Engineer: Which surface of the target does this nanobody cover? The target is a primosomal replication protein, a PriB/PriC domain protein, possibly just one domain of it.

Target sequence: MTTAATMVAEYTKAELAVLAGKTITFQGRSMSMENLQEIRAGRREWEARAAQQARMASCRPSIGGMSFSVASFGDR

Starting binder: QLQLVESGGGLVQAGGSLRLSCTASGSVYAMGWFRQGPGKEREFVAYIFWSTGTTYYADSVKGRFTISRDNAKNTLYLQMNSLKSEDTAVYYCAADPLSPGGEYVWGKGTRVTVSS

The predicted pose of the binder on its target:
């Protein structure tokens, strides 16, 4: 699990707790329903980072503006 | 504005089963179920991310309830099995809309009563 994926999960758990009306400790702060929009914004930011990391991890480096497929070159 | 329409509530005997539905009028990022029993605080039940299908469940319902969605019908489901009297509550559908800056949307609730 990537760091971004971990943060998405942590923000999600916090979001669901405050939606249920609980007050929780999150990132060293007391968080409740009044903090919902801050928690949502953080989750969506980490989701965007997770999506970017997934795209970068699935791409081979470009050479001179060209893209290479690993399967097309065999083991190299 | 995103709208949620719940259905499927009713009276059921303990040990029985019931399926709740919630249809969204627009695109959602995630949806879930919450409930509030008589004289109790609202409680998280289950939640699903729409694109990934990743699910979360409250410990009190794990193994008995199953959340799912149908992308084609834009509909959220909650299959409730092995119902207990403590499951008696108004069940609310909630959605995180796709639109930026949109607030969470709540349905008006569907009542589930589990008789002993």
């Amino acid at each position: 699990m990537t760091t971004a994926a971990t943060m998405v999960a942590e923000y999600t758990k916090a979001e669901l707790a405050v939606l249920a009306g609980k007050t929780i400790t999150f990132q060293g702060r007391s968080m409740s329903m009044e903090n919902l929009q801050e928690i949502r914004a953080g989750r969506r930011e980490w989701e965007a980072r997770a999506a970017q990391q997934a795209r970068m991890a699935s791409c081979r480096p470009s050479i001179g503006g060209m893209s290479f497929s690993v399967a097309s070159f065999g083991d190299r | 504005q995103l709208q949620l329409v719940e259905s499927g509530g009713g009276l059921v005997q303990a040990g029985g089963s019931l399926r709740l539905s919630c249809t969204a009028s627009g695109s959602v990022y995630a949806m879930g179920w919450f409930r509030q029993g008589p004289g109790k605080e609202r409680e998280f039940v289950a939640y699903i991310f729409w694109s990934t299908g990743t699910t979360y469940y409250a410990d009190s319902v794990k193994g008995r309830f199953t959340i799912s969605r149908d992308n084609a019908k834009n509909t959220l489901y909650l299959q409730m099995n092995s119902l207990k009297s403590e499951d008696t509550a108004v069940y609310y559908c909630a959605a995180d809309p796709l639109s930026p800056g949109g607030e969470y949307v709540w349905g008006k609730g569907t009542r589930v009563t589990v008789s002993s």

Analyst: It covers a mostly helical patch. One stretch of the target offers T12, acidic E15 and hydrophobic L16, L19 and A20; another offers L36, the arginines R40, R43 and R44, and acidic E47. Numbering is sequential along each chain, with no antibody scheme. Every structure and binding outcome here is computed, not measured.

Engineer: Say we put Y56→S + P97→Y into the binder. Gain, loss, or no real change?

Analyst: A large predicted loss. In the starting binder, Y56 rests on target T12 and L16, and P97 makes a backbone hydrogen bond to target R44. The variant has no reliable placement, so the contacts cannot apportion blame. The start remains the incumbent, the best design so far, on which each variant builds.

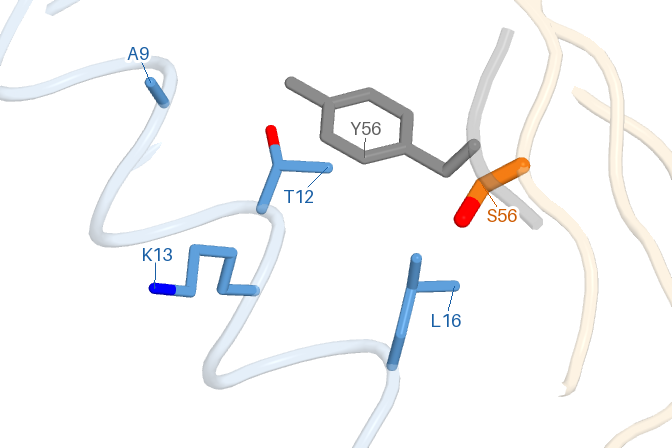
Binder Y56→S beside target T12 and L16, with the old side chain gray, the new one orange and target residues blue. The close-ups each come from a single predicted structure, whose polar contacts are dashed; the text counts only contacts that most of the models share.

Engineer: Is complex formation favoured or disfavoured by Y47→F + Y104→F?

Analyst: Disfavoured in the prediction, with no dependable pose. Binder Y47 lies against target L16, while Y104 hydrogen-bonds to target E15 and nestles among E15, L19, L36 and R40. Both rings lose their hydroxyls, making the E15 bond a plausible casualty.

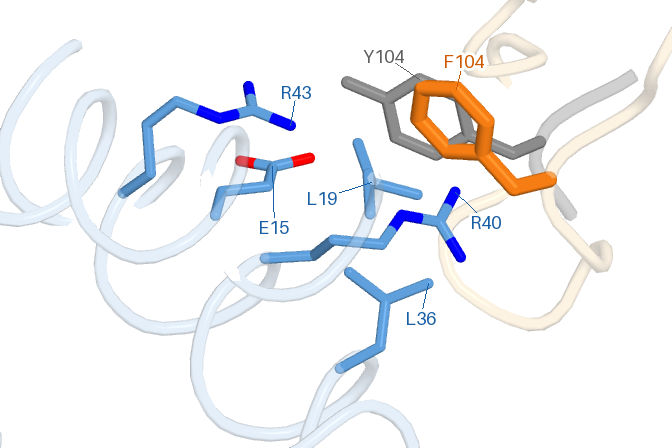
Binder Y104→F among target E15, L19, L36 and R40.

Engineer: Predict the consequence of Y29→F + Y47→F for target engagement.

Analyst: Probably no change, so the incumbent stays. Binder position 29 trades contact with target R43 and a hydrogen bond to E47 for packing against R44. Binder F47 keeps target L16 and adds T12. Its acceptance here points to Y104→F as the previous variant's likelier problem.

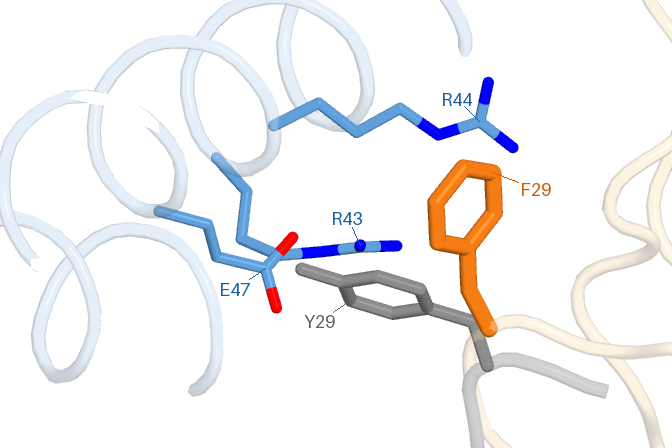
Binder Y29→F near target R43, R44 and E47.

Engineer: Is Y29→D + P97→W an upgrade or a downgrade?

Analyst: A predicted upgrade, and the new incumbent. Binder D29 replaces the tyrosine's contacts with salt bridges to target R43 and R44, though it sits near the like-charged E47. Binder W97 only grazes target R40, giving up proline's backbone bond to R44, and binder G102 and Y104 lose their contacts with R40. Charge pairing may outweigh those losses, but neither substitution is isolated.

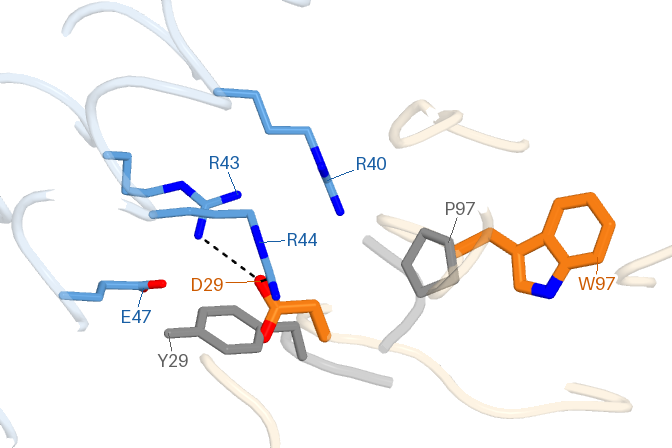
Binder Y29→D + P97→W with target R40, R43, R44 and E47.

Engineer: Suppose we add F49→H + D96→Q + G102→R + E103→L. Gain or loss?

Analyst: A large predicted loss, without a credible pose. In the incumbent, F49 lies against target T12 and R43, D96 pairs with target R40 and R43, and G102 has a backbone bond to target Q37; binder E103 has no stable partner. Removing two acids and adding an arginine plausibly suits this basic patch poorly.

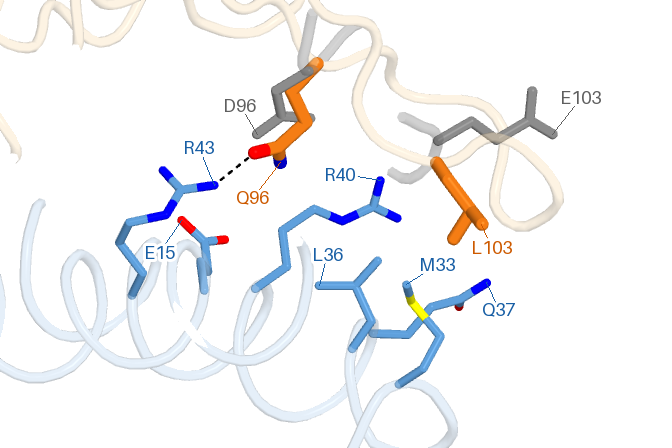
Binder D96→Q + E103→L near target E15, Q37, R40 and R43.

Engineer: Does D29→N + W97→P + S99→D + G102→A favour or disfavour the complex?

Analyst: It is predicted to favour it, and becomes the incumbent. Binder N29 surrenders the salt bridges, but restored P97 regains its backbone bond to target R44, and position 102 switches its backbone bond from target Q37 to R40. Binder D99 only brushes R40. Elsewhere, binder Y47 gains target T12, while binder L98 and P100 engage target R44. These contacts may together repay the lost bridges.

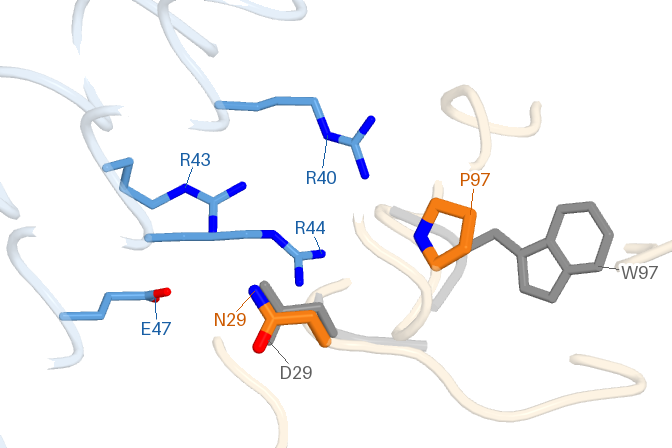
Binder D29→N + W97→P with target R40, R43, R44 and E47.

Engineer: What should F49→L + Y56→R + P100→D do to engagement?

Analyst: Probably weaken it, by the prediction. Binder position 49 shifts from target T12 and R43 to R43 and E47, and binder R56 keeps target L16 but loses T12. Binder D100 replaces proline's packing against target R44 with a salt bridge and adds a backbone bond to R40. Uncovering T12 may cost more than that gains.

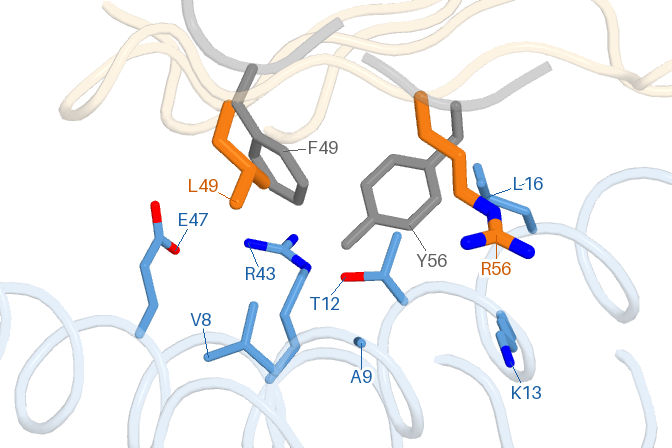
Binder Y56→R + F49→L beside target T12, L16, R43 and E47.

Engineer: For binding, is N29→Q + Y104→R an upgrade or a downgrade?

Analyst: A steep predicted downgrade, with no trustworthy placement. Binder N29 only skims target R43, R44 and E47, whereas binder Y104 fits among target E15, L19, L36 and R40. Arginine there would remove the ring and bring positive charge near R40, making it the likelier cause.

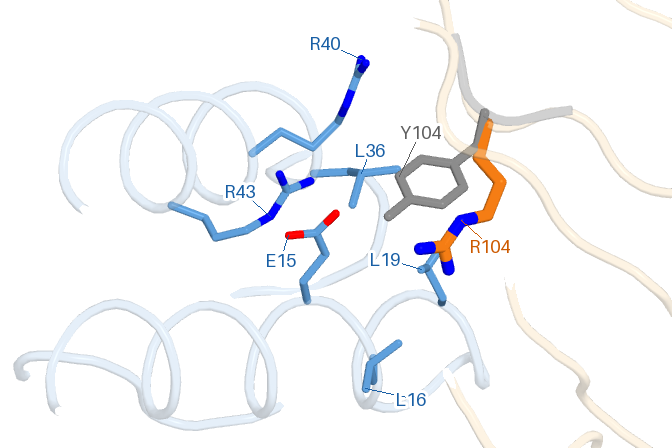
Binder Y104→R, overlaid on the earlier design's pose, among target E15, L19, L36 and R40.

Engineer: Say we introduce N29→Y + T52→S + E103→P. Gain, loss, or no real change?

Analyst: A computed loss. Binder Y29 meets target R44 and hydrogen-bonds to E47, binder position 52 still has no lasting contact, and 103 remains marginal. Binder P97 and D99 even gain backbone bonds to target R40, so the contacts do not explain this result.

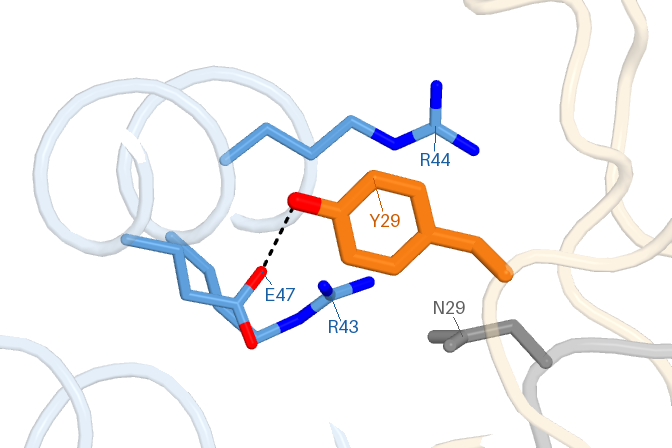
Binder N29→Y near target R43, R44 and E47.

Engineer: Is complex formation favoured or disfavoured by Y47→D + Y56→W + D96→P?

Analyst: Strongly disfavoured in the prediction, and the pose is uncertain. The incumbent's Y47 and Y56 both cover target T12 and L16, while its D96 bridges target R40, R43 and R44. A charge beside leucine, a bulkier ring and the loss of that central acid could each hurt.

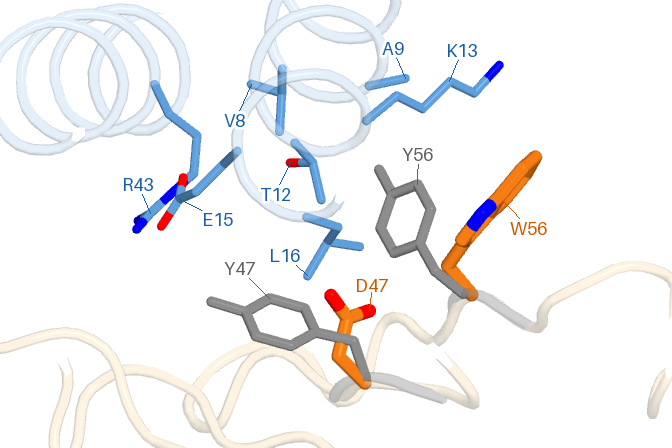
Binder Y56→W + Y47→D, overlaid on the earlier design's pose, beside target T12, E15 and L16.

Engineer: Predict the effect of F49→L + L98→A + P100→D on engagement.

Analyst: Stronger engagement is expected, and this becomes the incumbent. Binder L49 leaves target T12 and R43 for E47. Binder A98 loses the backbone bond to target R44, while binder D100 forms a salt bridge with that arginine. The same F49→L and P100→D fare worse alongside Y56→R, so keeping Y56, adding A98, or both seem to make the difference.

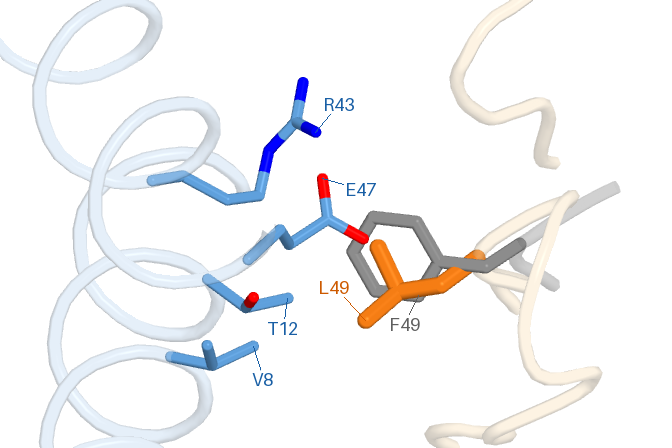
Binder F49→L near target T12, R43 and E47.

Engineer: Is Y47→F + L49→E + P97→S + D100→R an upgrade or a downgrade?

Analyst: A large predicted downgrade. Binder F47 keeps its packing but lacks the hydrogen bond Y47 now makes to target E15. Binder E49 puts an acid beside target E47, and binder R100 loses the bridge to target R44, although S97 preserves the binder's backbone bond there. Mismatched charges are a reasonable suspicion.

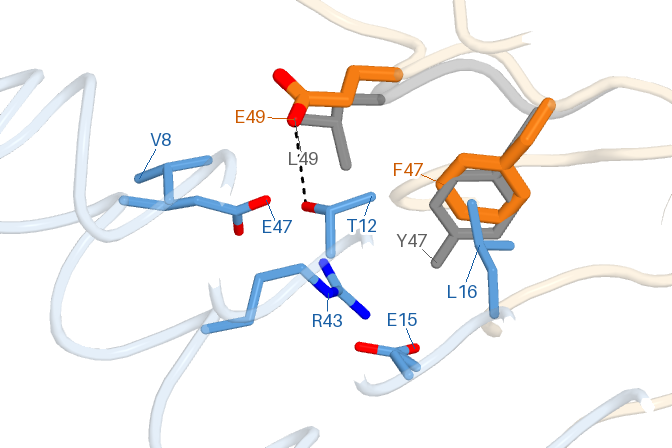
Binder Y47→F + L49→E with target T12, E15, L16 and E47.

Engineer: Say we engineer in D96→E + A98→Q. Gain, loss, or neither?

Analyst: A large modelled loss. Binder E96 still bridges target R40 and R43 but misses R44, which binder Q98, like alanine, hardly reaches. Binder L49, Y56 and P97 also lose contact with target E47, L16 and R44, respectively. The longer acid may shift the interface, though Q98 could contribute.

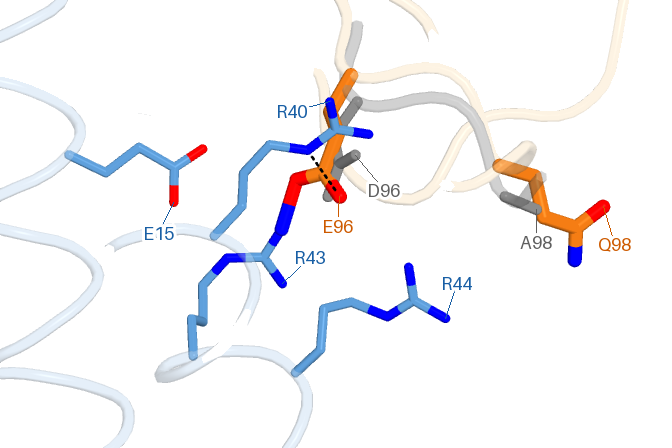
Binder D96→E + A98→Q near target E15, R40, R43 and R44.

Engineer: Would Y56→S + Y104→N favour or disfavour the complex?

Analyst: The prediction disfavours it heavily and settles on no convincing pose. Binder Y56 spans target A9, T12 and L16, and binder Y104 spans target E15, L19, L36 and R40. Small polar side chains presumably cannot replace such broad aromatic surfaces.

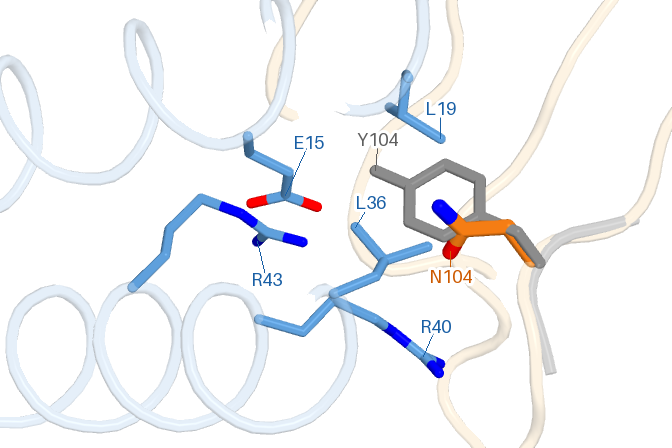
Binder Y104→N, overlaid on the earlier design's pose, among target E15, L19, L36 and R40.

Engineer: What happens to engagement with Y47→I + S51→R + A102→Q?

Analyst: It is predicted to be much weaker. Binder I47 retains target L16 but loses T12 and the E15 bond. Binder position 51 goes from brushing target E47 to resting on target A51, and binder Q102 keeps the backbone bond to target R40. Binder L49 and Y56 lose target E47 and L16, respectively, suggesting a wider loosening.

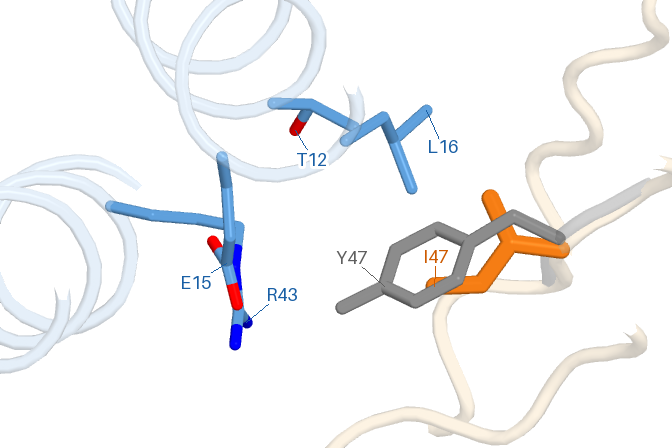
Binder Y47→I beside target T12, E15 and L16.

Engineer: Upgrade or downgrade for N29→Q + Y56→L + A102→E?

Analyst: A predicted downgrade. Binder Q29 makes fuller contact with target R44, E102 retains the binder's backbone bond to target R40, and binder D99 adds another. But binder L56 reaches only target T12, giving up A9 and L16, which may be the larger effect.

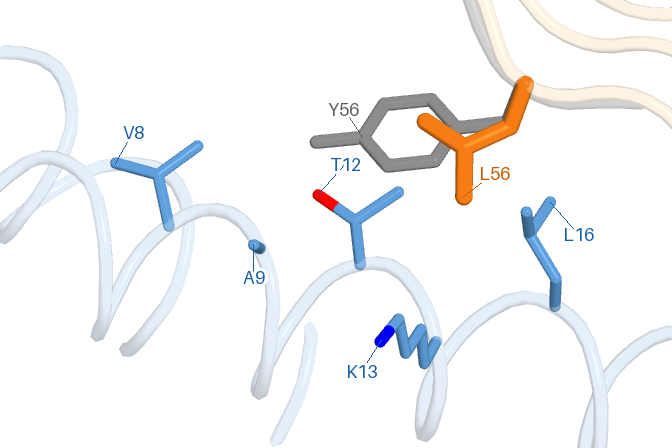
Binder Y56→L beside target A9, T12 and L16.

Engineer: Suppose we make D99→N + D100→E + A102→P + Y104→R. Gain or loss?

Analyst: A large predicted loss, with no reliable arrangement. Binder D99 only skirts target R44, but the incumbent's D100 bridges to it, and its A102 has a backbone bond to target R40 that proline could disturb. Binder Y104 again loses its ring, a likely contributor that cannot be separated from the rest.

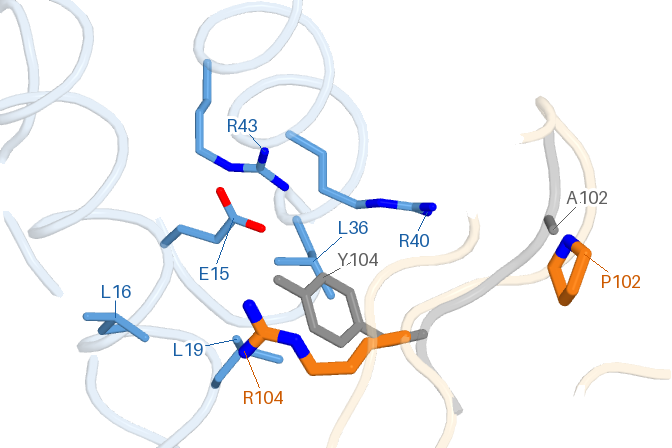
Binder Y104→R + A102→P, overlaid on the earlier design's pose, near target E15, L19, L36 and R40.

Engineer: Is complex formation favoured or disfavoured by S51→G + A98→V + D100→P?

Analyst: Neither; predicted formation is about the same, and the incumbent stays. Binder G51 drops a faint contact with target E47. Binder P100 forfeits the salt bridge to target R44, while binder V98 gains a backbone bond to it, perhaps in compensation.

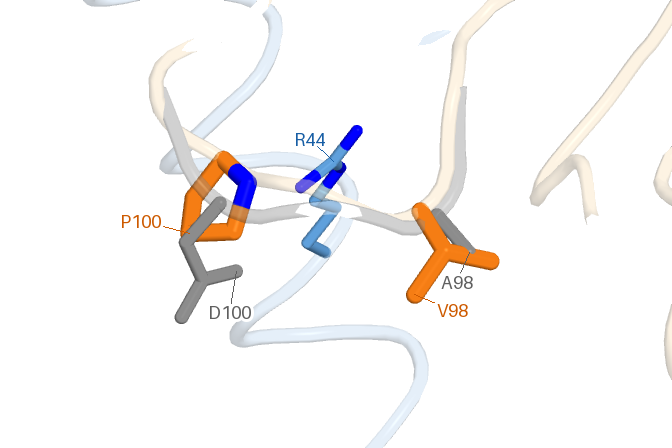
Binder D100→P + A98→V beside target R44.

Engineer: Which design comes out best overall?

Analyst: The incumbent, carrying Y29→N + F49→L + L98→A + S99→D + P100→D + G102→A. Its predicted binding is far better than the start's, with moderate confidence in the modelled interface.

Final binder: QLQLVESGGGLVQAGGSLRLSCTASGSVNAMGWFRQGPGKEREFVAYILWSTGTTYYADSVKGRFTISRDNAKNTLYLQMNSLKSEDTAVYYCAADPADDGAEYVWGKGTRVTVSS

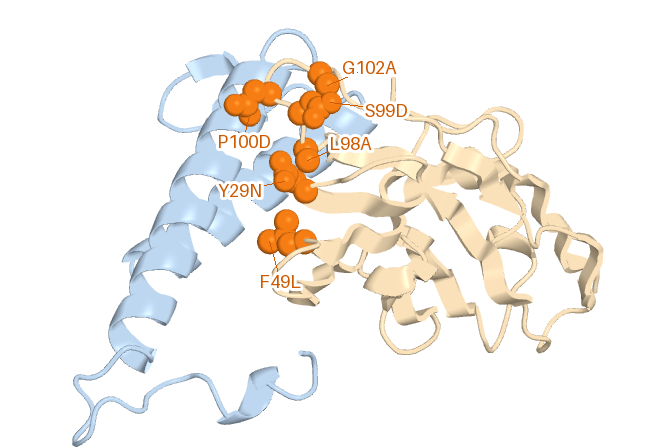
The whole final complex, with the target pale blue, the binder pale orange and side chains that differ from the start as orange spheres.

Engineer: So what does this target want from a binder?

Analyst: The predictions favour aromatic cover for its hydrophobic stretch. Binder F34, F44 and W106 sit over target L16, L19 and A20, and binder R42 bonds to the L19 backbone, though no variant tests these. Tyrosine is preferred at binder 56, over target A9, T12 and L16, and at 104, where it both packs and bonds to target E15. Binder 47 suits tyrosine, with phenylalanine tolerated in one setting.

Against target R40, R43 and R44, they favour the short acid D96 in the binder, supported by backbone bonds from its P97 and A102. The salt bridge from binder D100 fits but appears replaceable. Since substitutions always come in groups, these preferences are inferences. The predictions argue against stripping the rings from binder 47, 56 or 104, lengthening or neutralising binder D96, placing an acid at binder 49 beside target E47, and adding positive charge near the target's arginines.